# Swapping residues in an antibody Fv against a sigma 54 DNA-binding domain protein

The target was a bacterial RNA polymerase sigma factor 54 DNA-binding domain-containing protein.

Target sequence: MVNKDGDEISTIEIKKTLKLIIESEDKAKPLSDIELSENLSNKGYKVARRTVSKYREQLDIPVARLRKELQ

Starting Fv, numbered sequentially along each chain: VH: EVQLVQSGAEVKKPGESLKISCKGSGYSFTNVLLGWVRQMPGKGLEWMGDIYIGDLRTYYSEKFKVQVTISADKSISTAYLQWSSLKASDTAMYYCARSANSNQLAYAYWGQGTLVTVSS VL: DIVMTQTPLSLSVTPGQPASISCRSSQSLLNDDDIELLHWYLQKPGQSPQLLIYEASNRAEGVPDRFSGSGSGTDFTLKISRVEAEDVGVYYCMQNLQLPDTFGQGTKVEIK

Predicted complex (target, then binder):
């Protein structure tokens, strides 16, 4: 936690929120990165889809297809 | 760098079991999608199914779903394709292939193939 | 299942001339992130398939720039700007948008 501009703190908070959203998602219909971006925006975080993809990768969380649970 | 090395050619009789392997080396074997692809002699490529190495979940093409079992052992970086009872119609080349990572799921790396011959 | 239809199924090309292969899918291959999940593979004689193009237009590592991919939705094209002897083999398109993954029938490219 070193960024004096607050960007690092904001990134940590966004990644935590992103992880929680994914953990609570319906695994039959996992959220796309666009949908995750929309969810973050609804919680007050302005995060573009490409940034969501980057953060998800940094958290070692795979794309929606690989999170989908089938019968 | 990334390599998939498959087990050697097999000559079997109808009704016998078989388990072929695909061993990954080099870069990480975790958090990738690994698929099995059949090619019958003189024919095109057929997707059989896959396994996500991260959680070992599998999906099968309907054609192959009761014919084969896909599995993996993460501790030795190896995936398997297994038949309980081979048929002559199982004679084919079998490829394993894997994604580059958990985000880009096209098959970036392919094994050398395992020729399986099933005859009386 | 998404049906992938390639045309032509066979192509005979004079060395140095361009080649074009079409792949049509029975439904759109655009995913919810606006990525086209259409990929191209080449299987040279006696070899394993190799990835040429992923996500419609991106060349895989080590693939020469004479190969290019284009298209969207249901219509995709692989182009070889100048065919070389090493380009002979069978080209396959493949989708991984919807399980089960499916391949096209293949296009055999030969030098005439």
């Amino acid at each position: 936690m070193v960024n004096k501009d607050g960007d690092e703190i904001s990134t940590i908070e966004i990644k935590k929120t992103l992880k929680l959203i994914i953990e609570s998602e319906d695994k039959a219909k996992p959220l796309s990165d666009i949908e995750l971006s929309e969810n973050l925006s609804n919680k007050g975080y302005k995060v573009a889809r490409r940034t969501v993809s980057k953060y998800r990768e940094q958290l070692d969380i795979p794309v929606a297809r690989l999170r989908k649970e089938l019968q | 760098e990334v390599q998939l090395v498959q087990s050697g050619a097999e000559v079997k009789k109808p009704g016998e079991s078989l388990k072929i392997s695909c061993k990954g080396s080099g870069y990480s074997f975790t958090n990738v999608l690994l698929g099995w692809v059949r090619q019958m002699p003189g024919k095109g490529l057929e997707w059989m199914g896959d396994i996500y190495i991260g959680d070992l979940r599998t999906y099968y093409s309907e054609k192959f779903k009761v014919q084969v079992t896909i599995s993996a052992d993460k501790s030795i970086s190896t995936a398997y394709l297994q038949w309980s009872s081979l048929k002559a119609s199982d004679t084919a080349m079998y490829y394993c292939a894997r994604s580059a990572n958990s985000n880009q799921l096209a098959y970036a790396y392919w094994g050398q193939g395992t020729l399986v011959t099933v005859s009386s | 299942d998404i049906v992938m239809t390639q045309t032509p199924l066979s192509l005979s090309v004079t060395p140095g001339q361009p080649a074009s292969i079409s792949c049509r899918s029975s439904q759109s291959l655009l995913n919810d992130d606006d990525i086209e999940l259409l990929h191209w593979y080449l299987q040279k004689p006696g070899q394993s398939p190799q990835l040429l193009i992923y996500e419609a237009s991106n060349r895989a590592e080590g693939v020469p720039d004479r190969f290019s991919g284009s298209g969207s939705g249901t219509d995709f094209t692989l182009k070889i700007s100048r065919v070389e002897a090493e380009d002979v083999g069978v080209y396959y398109c493949m989708q991984n948008l919807q399980l089960p993954d499916t391949f096209g029938q293949g296009t055999k490219v030969e030098i005439k």

All structures and binding outcomes here were computed, and none came from an experiment.

## Design 1

The heavy-chain swaps were N31F, D50L and Y52K. Asn31 had grazed target Asp60, Asp50 had formed a salt bridge with target Arg65, and Tyr52 had rested against target Pro62 and Leu66. Grafting these onto the starting Fv loosened its predicted grip, so they were dropped. No reliable pose emerged, though losing both a charge pair and aromatic packing was a plausible cause.

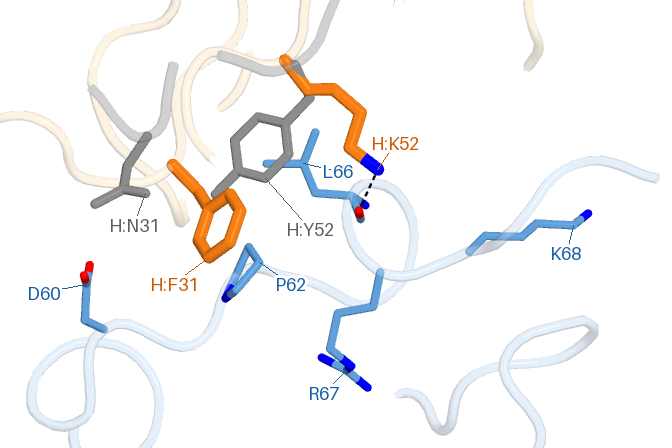
Heavy-chain Y52K and N31F near target Asp60, Pro62 and Leu66, with old side chains gray, new ones orange and target residues blue. These views use one predicted model apiece and draw its polar contacts as dashes; the text follows the consensus of the predictions, so the two can differ.

## Design 2

Heavy-chain L33V came with light-chain D33R and L99I. The leucines had touched target Leu66 and Arg65, respectively. Light-chain Asp33 had contacted target Ser32, Asp33 and Arg49 and hydrogen-bonded to the backbone of target Asp33 and Ile34, despite the nearby like charge. In terms of predicted binding, this was a step backward. The new contacts were uncertain, but losing those backbone bonds may have outweighed any relief from repulsion.

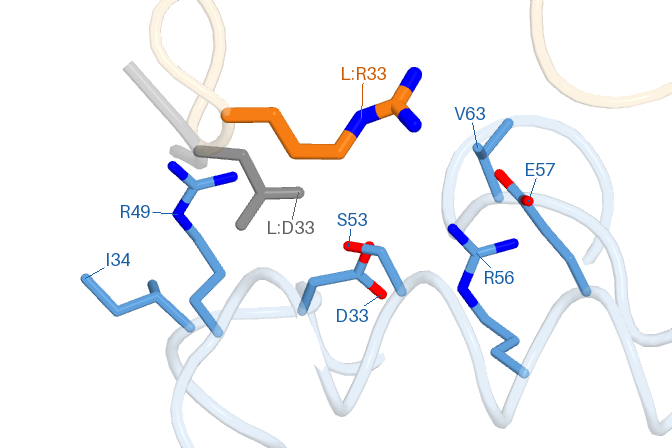
Light-chain D33R near target Asp33, Ile34 and Arg49.

## Design 3

This design combined heavy-chain S102W with light-chain D33Y and L97D. Heavy-chain Ser102 had touched target Pro62 and shared a backbone hydrogen bond with target Val63. Light-chain Asp33 had held the target backbone, while light-chain Leu97 had no steady partner. Introducing all three brought a steep decline in predicted binding. The pose was unresolved, and two bulky rings replacing small polar groups may have been hard to accommodate.

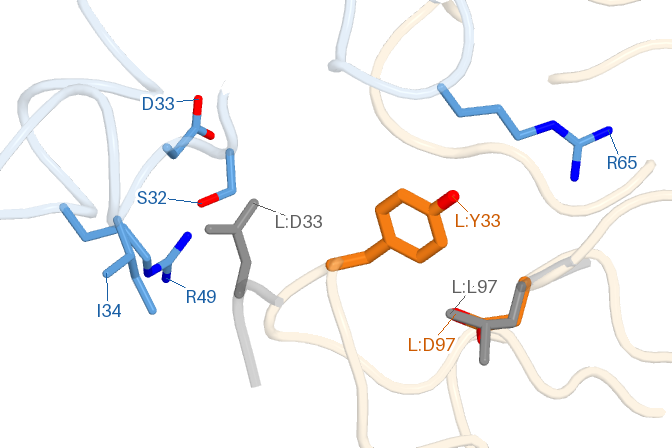
Light-chain D33Y and L97D overlaid on the earlier pose, with target Asp33, Ile34 and Arg65.

## Design 4

Heavy-chain Y59L and N103L accompanied light-chain D33T, which replaced the backbone-binding aspartate. Heavy-chain Tyr59 had leaned on target Leu70, and heavy-chain Asn103 had hydrogen-bonded to target Arg56 and Glu57. The variant showed a large loss of predicted affinity and no dependable pose. Leucine's inability to form side-chain hydrogen bonds may have contributed.

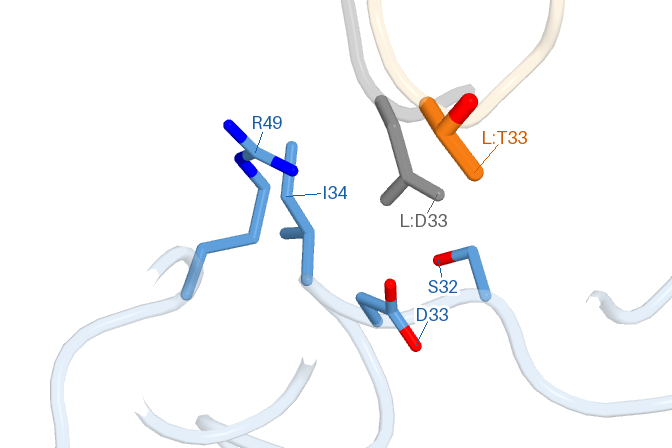
Light-chain D33T overlaid on the earlier pose, with target Ser32, Asp33, Ile34 and Arg49.

## Design 5

Heavy-chain S102M alone replaced the CDR-H3 serine beside target Pro62. Swapped into the starting Fv, it boosted predicted binding, and this became the working design. Methionine kept the backbone bond to target Val63 and the contact with Pro62 while also reaching target Asp60. Its long, flexible side chain probably covered surface that serine left open.

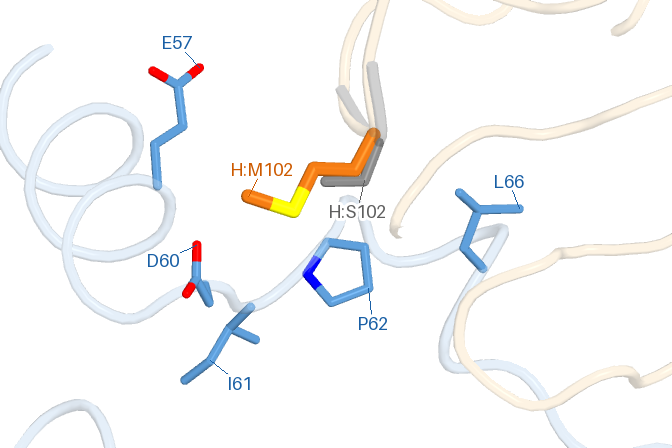
Heavy-chain S102M near target Glu57, Asp60, Ile61 and Pro62.

## Design 6

The light-chain swaps to consider here were D33K, N96E and L97W. Light-chain Asp33 had bonded to the target backbone, Asn96 had made a backbone hydrogen bond to target Arg65, and Leu97 had lacked a steady contact. Relative to the working design, predicted affinity was sharply lowered. No pose could be trusted, but lysine could not have accepted the aspartate's hydrogen bonds, which offered one explanation.

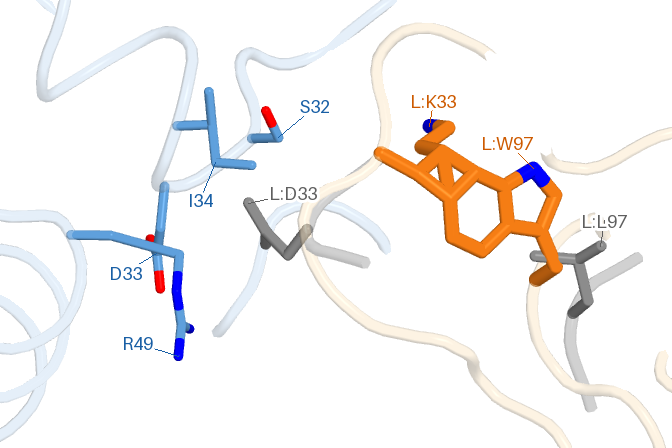
Light-chain D33K and L97W, with target Ser32, Asp33, Ile34 and Arg49.

## Design 7

Heavy-chain N103I replaced the asparagine that had bonded to target Arg56 and Glu57 and nestled against Glu57 and Val63. Grafting it onto the working design greatly loosened the modelled grip. Although the new pose was uncertain, this single swap suggested that the two charged target residues needed a polar partner.

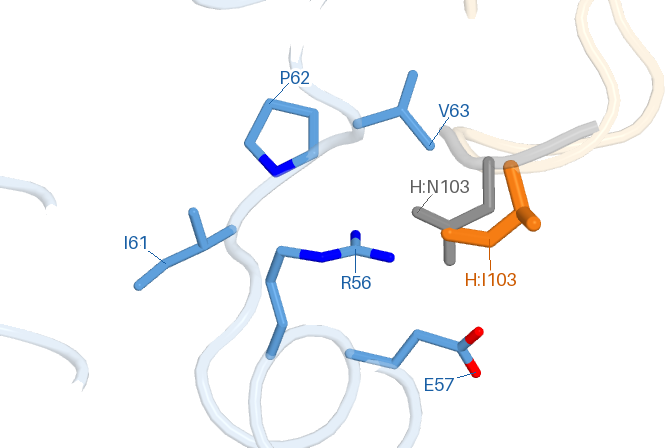
Heavy-chain N103I near target Arg56, Glu57 and Val63.

## Design 8

Heavy-chain L34F and N103T were combined with light-chain N31D. Of the old residues, only heavy-chain Asn103 had steadily engaged the target, at Arg56, Glu57 and Val63. For predicted binding, this was an improvement over the working design, and all three swaps were carried forward.

Threonine kept the hydrogen bonds to target Arg56 and Glu57, though not the packing, and the other two new residues made no steady contact. Heavy-chain Tyr59 shifted from target Leu70 to Leu66, while heavy-chain Leu33 eased away from Leu66. Threonine branches like isoleucine, so its hydroxyl probably explained why it was tolerated, but the gain could not be assigned to one swap.

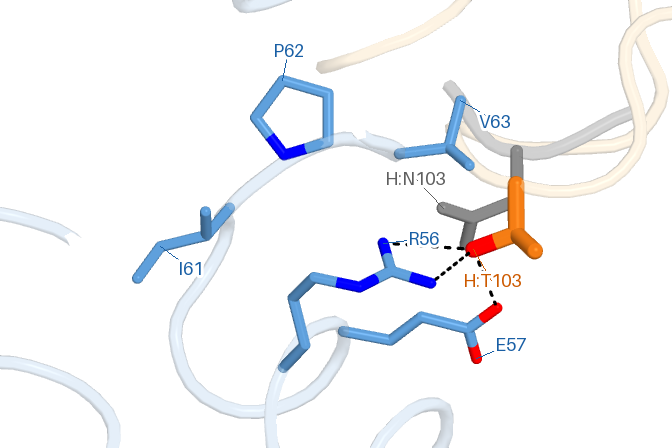
Heavy-chain N103T near target Arg56, Glu57 and Val63.

## Design 9

Heavy-chain L33W enlarged a residue that by then only brushed target Leu66. Introducing it produced a large decline in computed binding, with no credible pose. The indole ring may have been too big for a spot where heavy-chain Tyr52 and Tyr59 already flanked that target leucine.

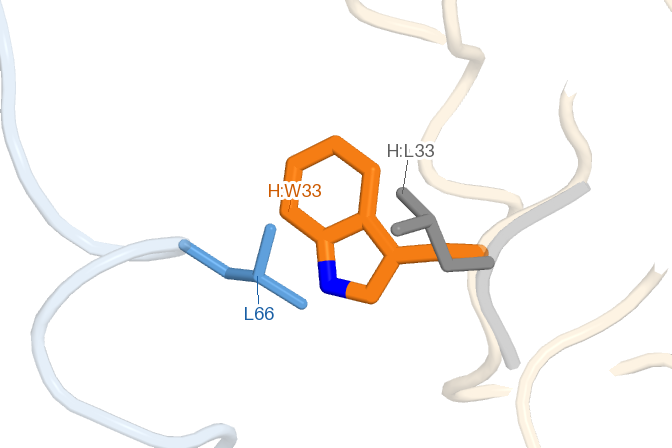
Heavy-chain L33W overlaid on the earlier pose, with target Leu66.

## Design 10

Heavy-chain R57K joined light-chain D33W and N96D. Heavy-chain Arg57 had hydrogen-bonded to the backbone of target Leu66 and Lys68. Light-chain Asp33 had bonded to target Ser32 and the adjoining backbone, and light-chain Asn96 to target Arg65. The result was a heavy loss of predicted affinity. The contacts could not be resolved, but disturbing three hydrogen-bonding sites together was a likely cause.

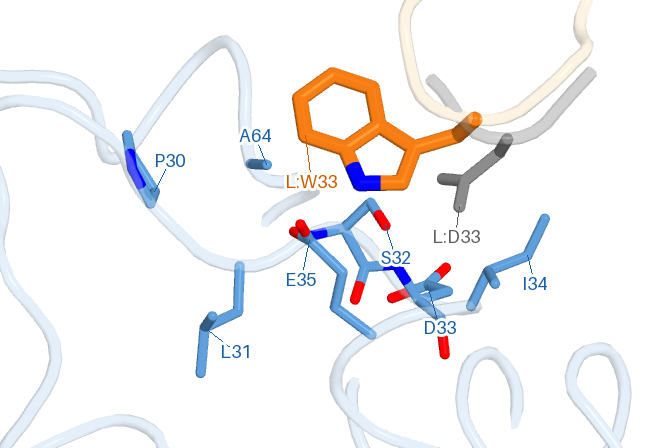
Light-chain D33W overlaid on the earlier pose, with target Ser32, Asp33 and Ile34.

## Design 11

The swaps were heavy-chain N31S and A100L plus light-chain D34L. Heavy-chain Asn31 had been hydrogen-bonding to target Asp60, heavy-chain Ala100 had no steady contact, and light-chain Asp34 had skimmed target Ile34. Swapped into the working design, the set boosted predicted binding and was kept.

Heavy-chain Ser31 preserved the bond to target Asp60, and heavy-chain Leu100 still lacked a target partner. Light-chain Leu34 settled against target Ile34, and heavy-chain Leu33 regained its contact with target Leu66. Giving an isoleucine a hydrophobic neighbor in place of a charge plausibly helped, although that swap was never tested alone.

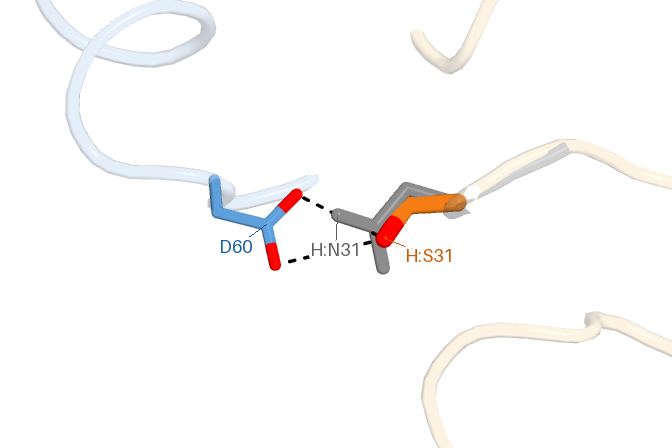
Heavy-chain N31S near target Asp60.

## Design 12

Heavy-chain Y52F and R57W came with light-chain N96P. The tyrosine had covered target Pro62 and Leu66, the arginine had held the target backbone at Leu66 and Lys68, and the asparagine had hydrogen-bonded to target Arg65. Compared with the working design, expected affinity was much lower. No convincing pose was found, but each swap removed hydrogen-bonding groups, and proline may also have distorted CDR-L3.

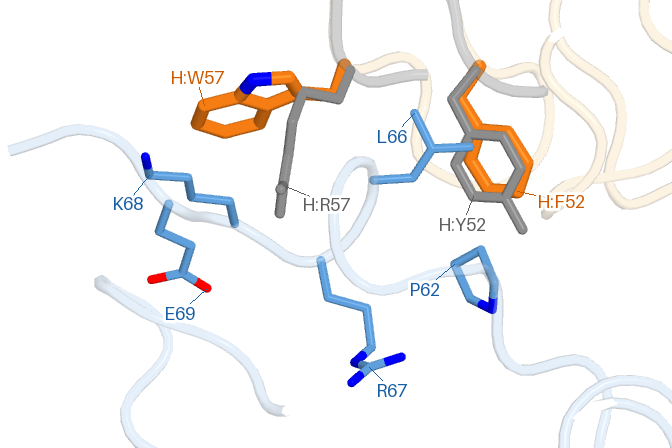
Heavy-chain R57W and Y52F overlaid on the earlier pose, with target Pro62, Leu66 and Lys68.

## Design 13

Light-chain D33E added one methylene to the residue bonded to target Ser32 and the backbone of target Asp33 and Ile34. Grafting it in weakened the predicted grip severely and left the pose undetermined. Since the charge was unchanged, geometry was the likely issue. Aspartate seemed to have just the reach to accept bonds from backbone amides at the start of the target helix.

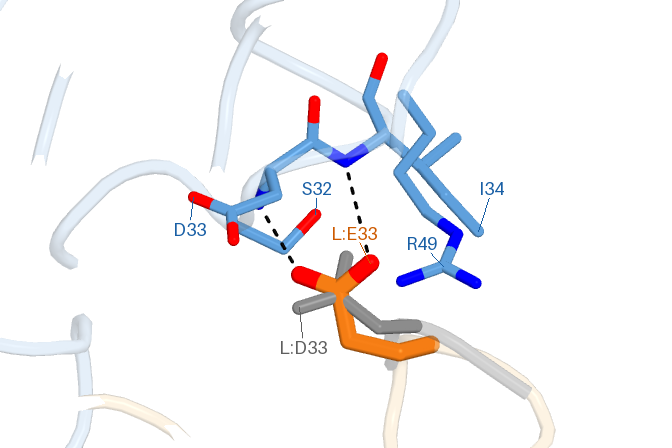
Light-chain D33E near target Ser32, Asp33, Ile34 and Arg49.

## Design 14

Light-chain L97N replaced a leucine in marginal contact with target Arg65. In terms of predicted binding, it was neither a clear gain nor a clear loss, so leucine stayed. The asparagine made no steady target contact, suggesting that this side chain contributed little.

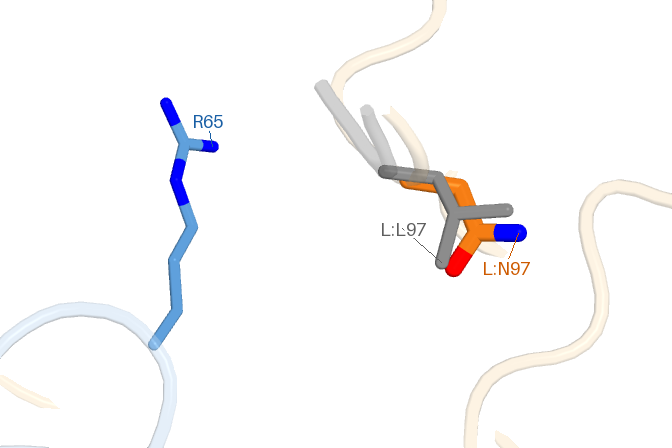
Light-chain L97N with target Arg65.

## Design 15

Heavy-chain Y59W and T103I were paired with light-chain D32I. Heavy-chain Tyr59 had lain against target Leu66, heavy-chain Thr103 had bonded to target Arg56 and Glu57 and touched Val63, and light-chain Asp32 had grazed target Ser32 and Ile34. Introducing them gave a sharp decline in modelled binding and no reliable pose. Isoleucine at heavy-chain position 103 was a suspect after design 7, though the other swaps could have added to the cost.

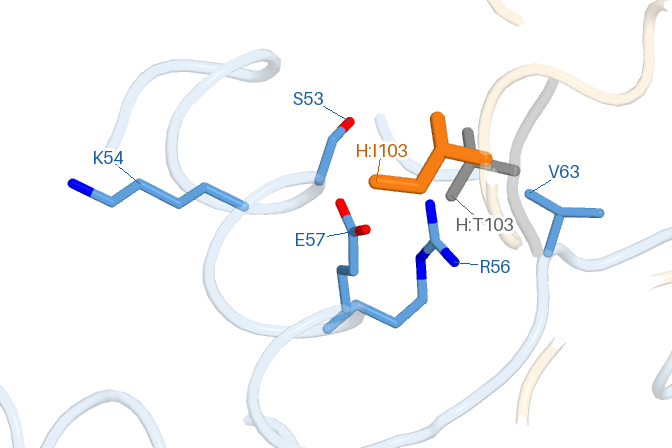
Heavy-chain T103I near target Arg56, Glu57 and Val63.

## Design 16

Heavy-chain T103R accompanied light-chain D33T and N96Q. The old residues had hydrogen-bonded, respectively, to target Arg56 and Glu57, the target stretch from Ser32 to Ile34, and target Arg65. This variant showed a large predicted affinity loss, with its contacts unresolved. All three replacements were polar, which hinted that polarity was not enough without suitable length and charge.

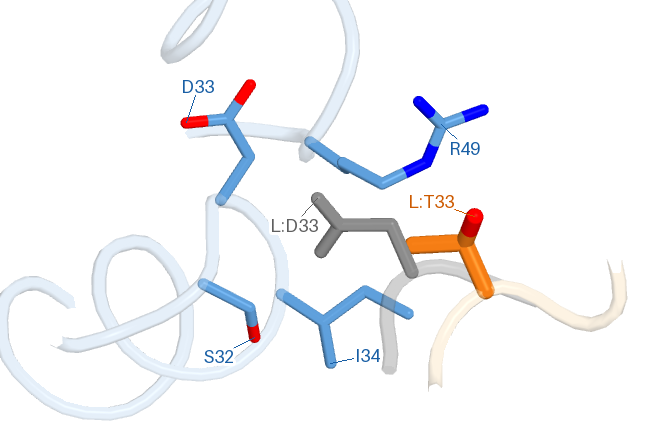
Light-chain D33T near target Ser32, Asp33, Ile34 and Arg49.

## Design 17

Heavy-chain M102V shortened a side chain that by then stretched across target Glu57, Asp60, Ile61 and Pro62. Placed in the working design, it badly impaired predicted binding. Valine kept the backbone bond to target Val63 and still touched Glu57 and Pro62, but lost Asp60 and Ile61. Heavy-chain Thr103 also shifted its packing from target Val63 to Arg56. Together with the earlier serine comparison, this suggested that methionine's reach mattered beyond hydrophobicity alone.

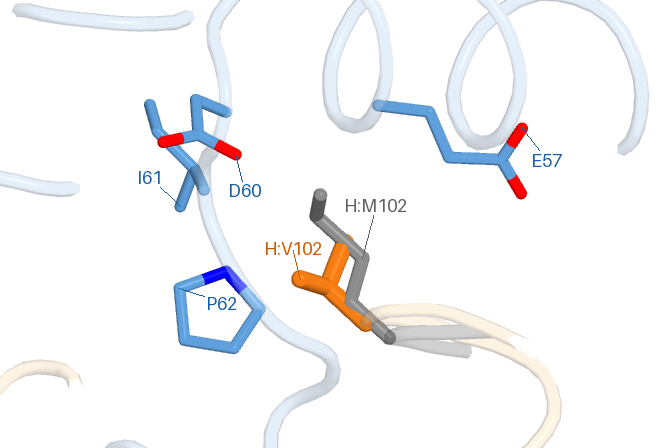
Heavy-chain M102V near target Glu57, Asp60, Ile61 and Pro62.

## Design 18

The heavy-chain swaps were S31R, L33R and Y52L. Ser31 had bonded to target Asp60, Leu33 had touched target Leu66, and Tyr52 had spanned target Pro62 and Leu66. Relative to the working design, predicted affinity was greatly lowered.

Heavy-chain Arg31 touched target Asp60 without a hydrogen bond, heavy-chain Arg33 had no steady partner, and heavy-chain Leu52 reached only target Leu66. Heavy-chain Arg57 and Leu105 lost target Lys68 and Val63, respectively. New CDR-H3 contacts with target Glu57 apparently could not offset the lost bonds and thinner hydrophobic packing.

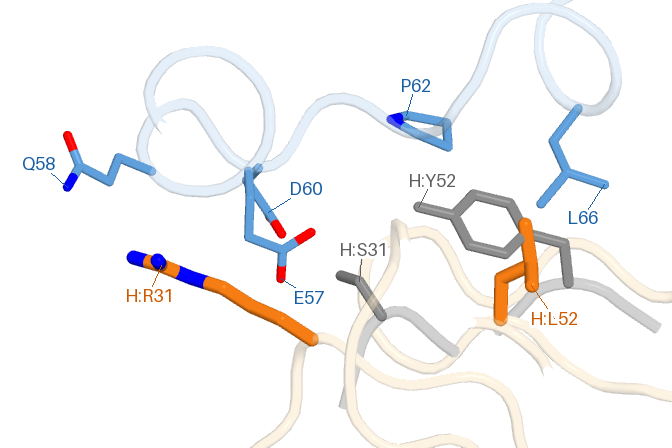
Heavy-chain Y52L and S31R near target Asp60, Pro62 and Leu66.

## What the predictions favored

Design 11 was the best overall, with far better predicted binding than the start and an interface modelled with moderate confidence. It carried heavy-chain N31S, L34F, A100L, S102M and N103T, plus light-chain N31D and D34L.

Final Fv: VH: EVQLVQSGAEVKKPGESLKISCKGSGYSFTSVLFGWVRQMPGKGLEWMGDIYIGDLRTYYSEKFKVQVTISADKSISTAYLQWSSLKASDTAMYYCARSLNMTQLAYAYWGQGTLVTVSS VL: DIVMTQTPLSLSVTPGQPASISCRSSQSLLDDDLIELLHWYLQKPGQSPQLLIYEASNRAEGVPDRFSGSGSGTDFTLKISRVEAEDVGVYYCMQNLQLPDTFGQGTKVEIK

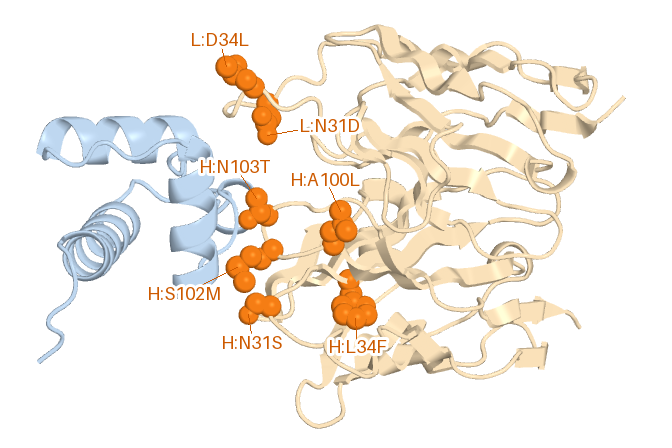
The final complex, with the target pale blue, the binder pale orange and side chains that differ from the start as orange spheres.

The clearest preferences came from single swaps. The predictions favored long, flexible methionine at heavy-chain 102, lying across target Asp60 to Pro62. They also favored a compact hydrogen-bonding residue, threonine or asparagine, at heavy-chain 103 for target Arg56 and Glu57, and aspartate specifically at light-chain 33 for the target backbone at Asp33 and Ile34.

Other preferences rested mostly on grouped swaps and modelled contacts. Heavy-chain Leu33, Tyr52, Tyr59 and Leu105 gave hydrophobic cover around target Leu66, as light-chain Leu34 did for target Ile34. Heavy-chain Ser31 and Arg57 supplied hydrogen bonds, while light-chain Asn96 and Leu37 held target Arg65.

The changes predicted to be worth avoiding were tryptophan at heavy-chain 33, valine at heavy-chain 102, a purely hydrophobic residue at heavy-chain 103, and every tested replacement of light-chain Asp33, even glutamate.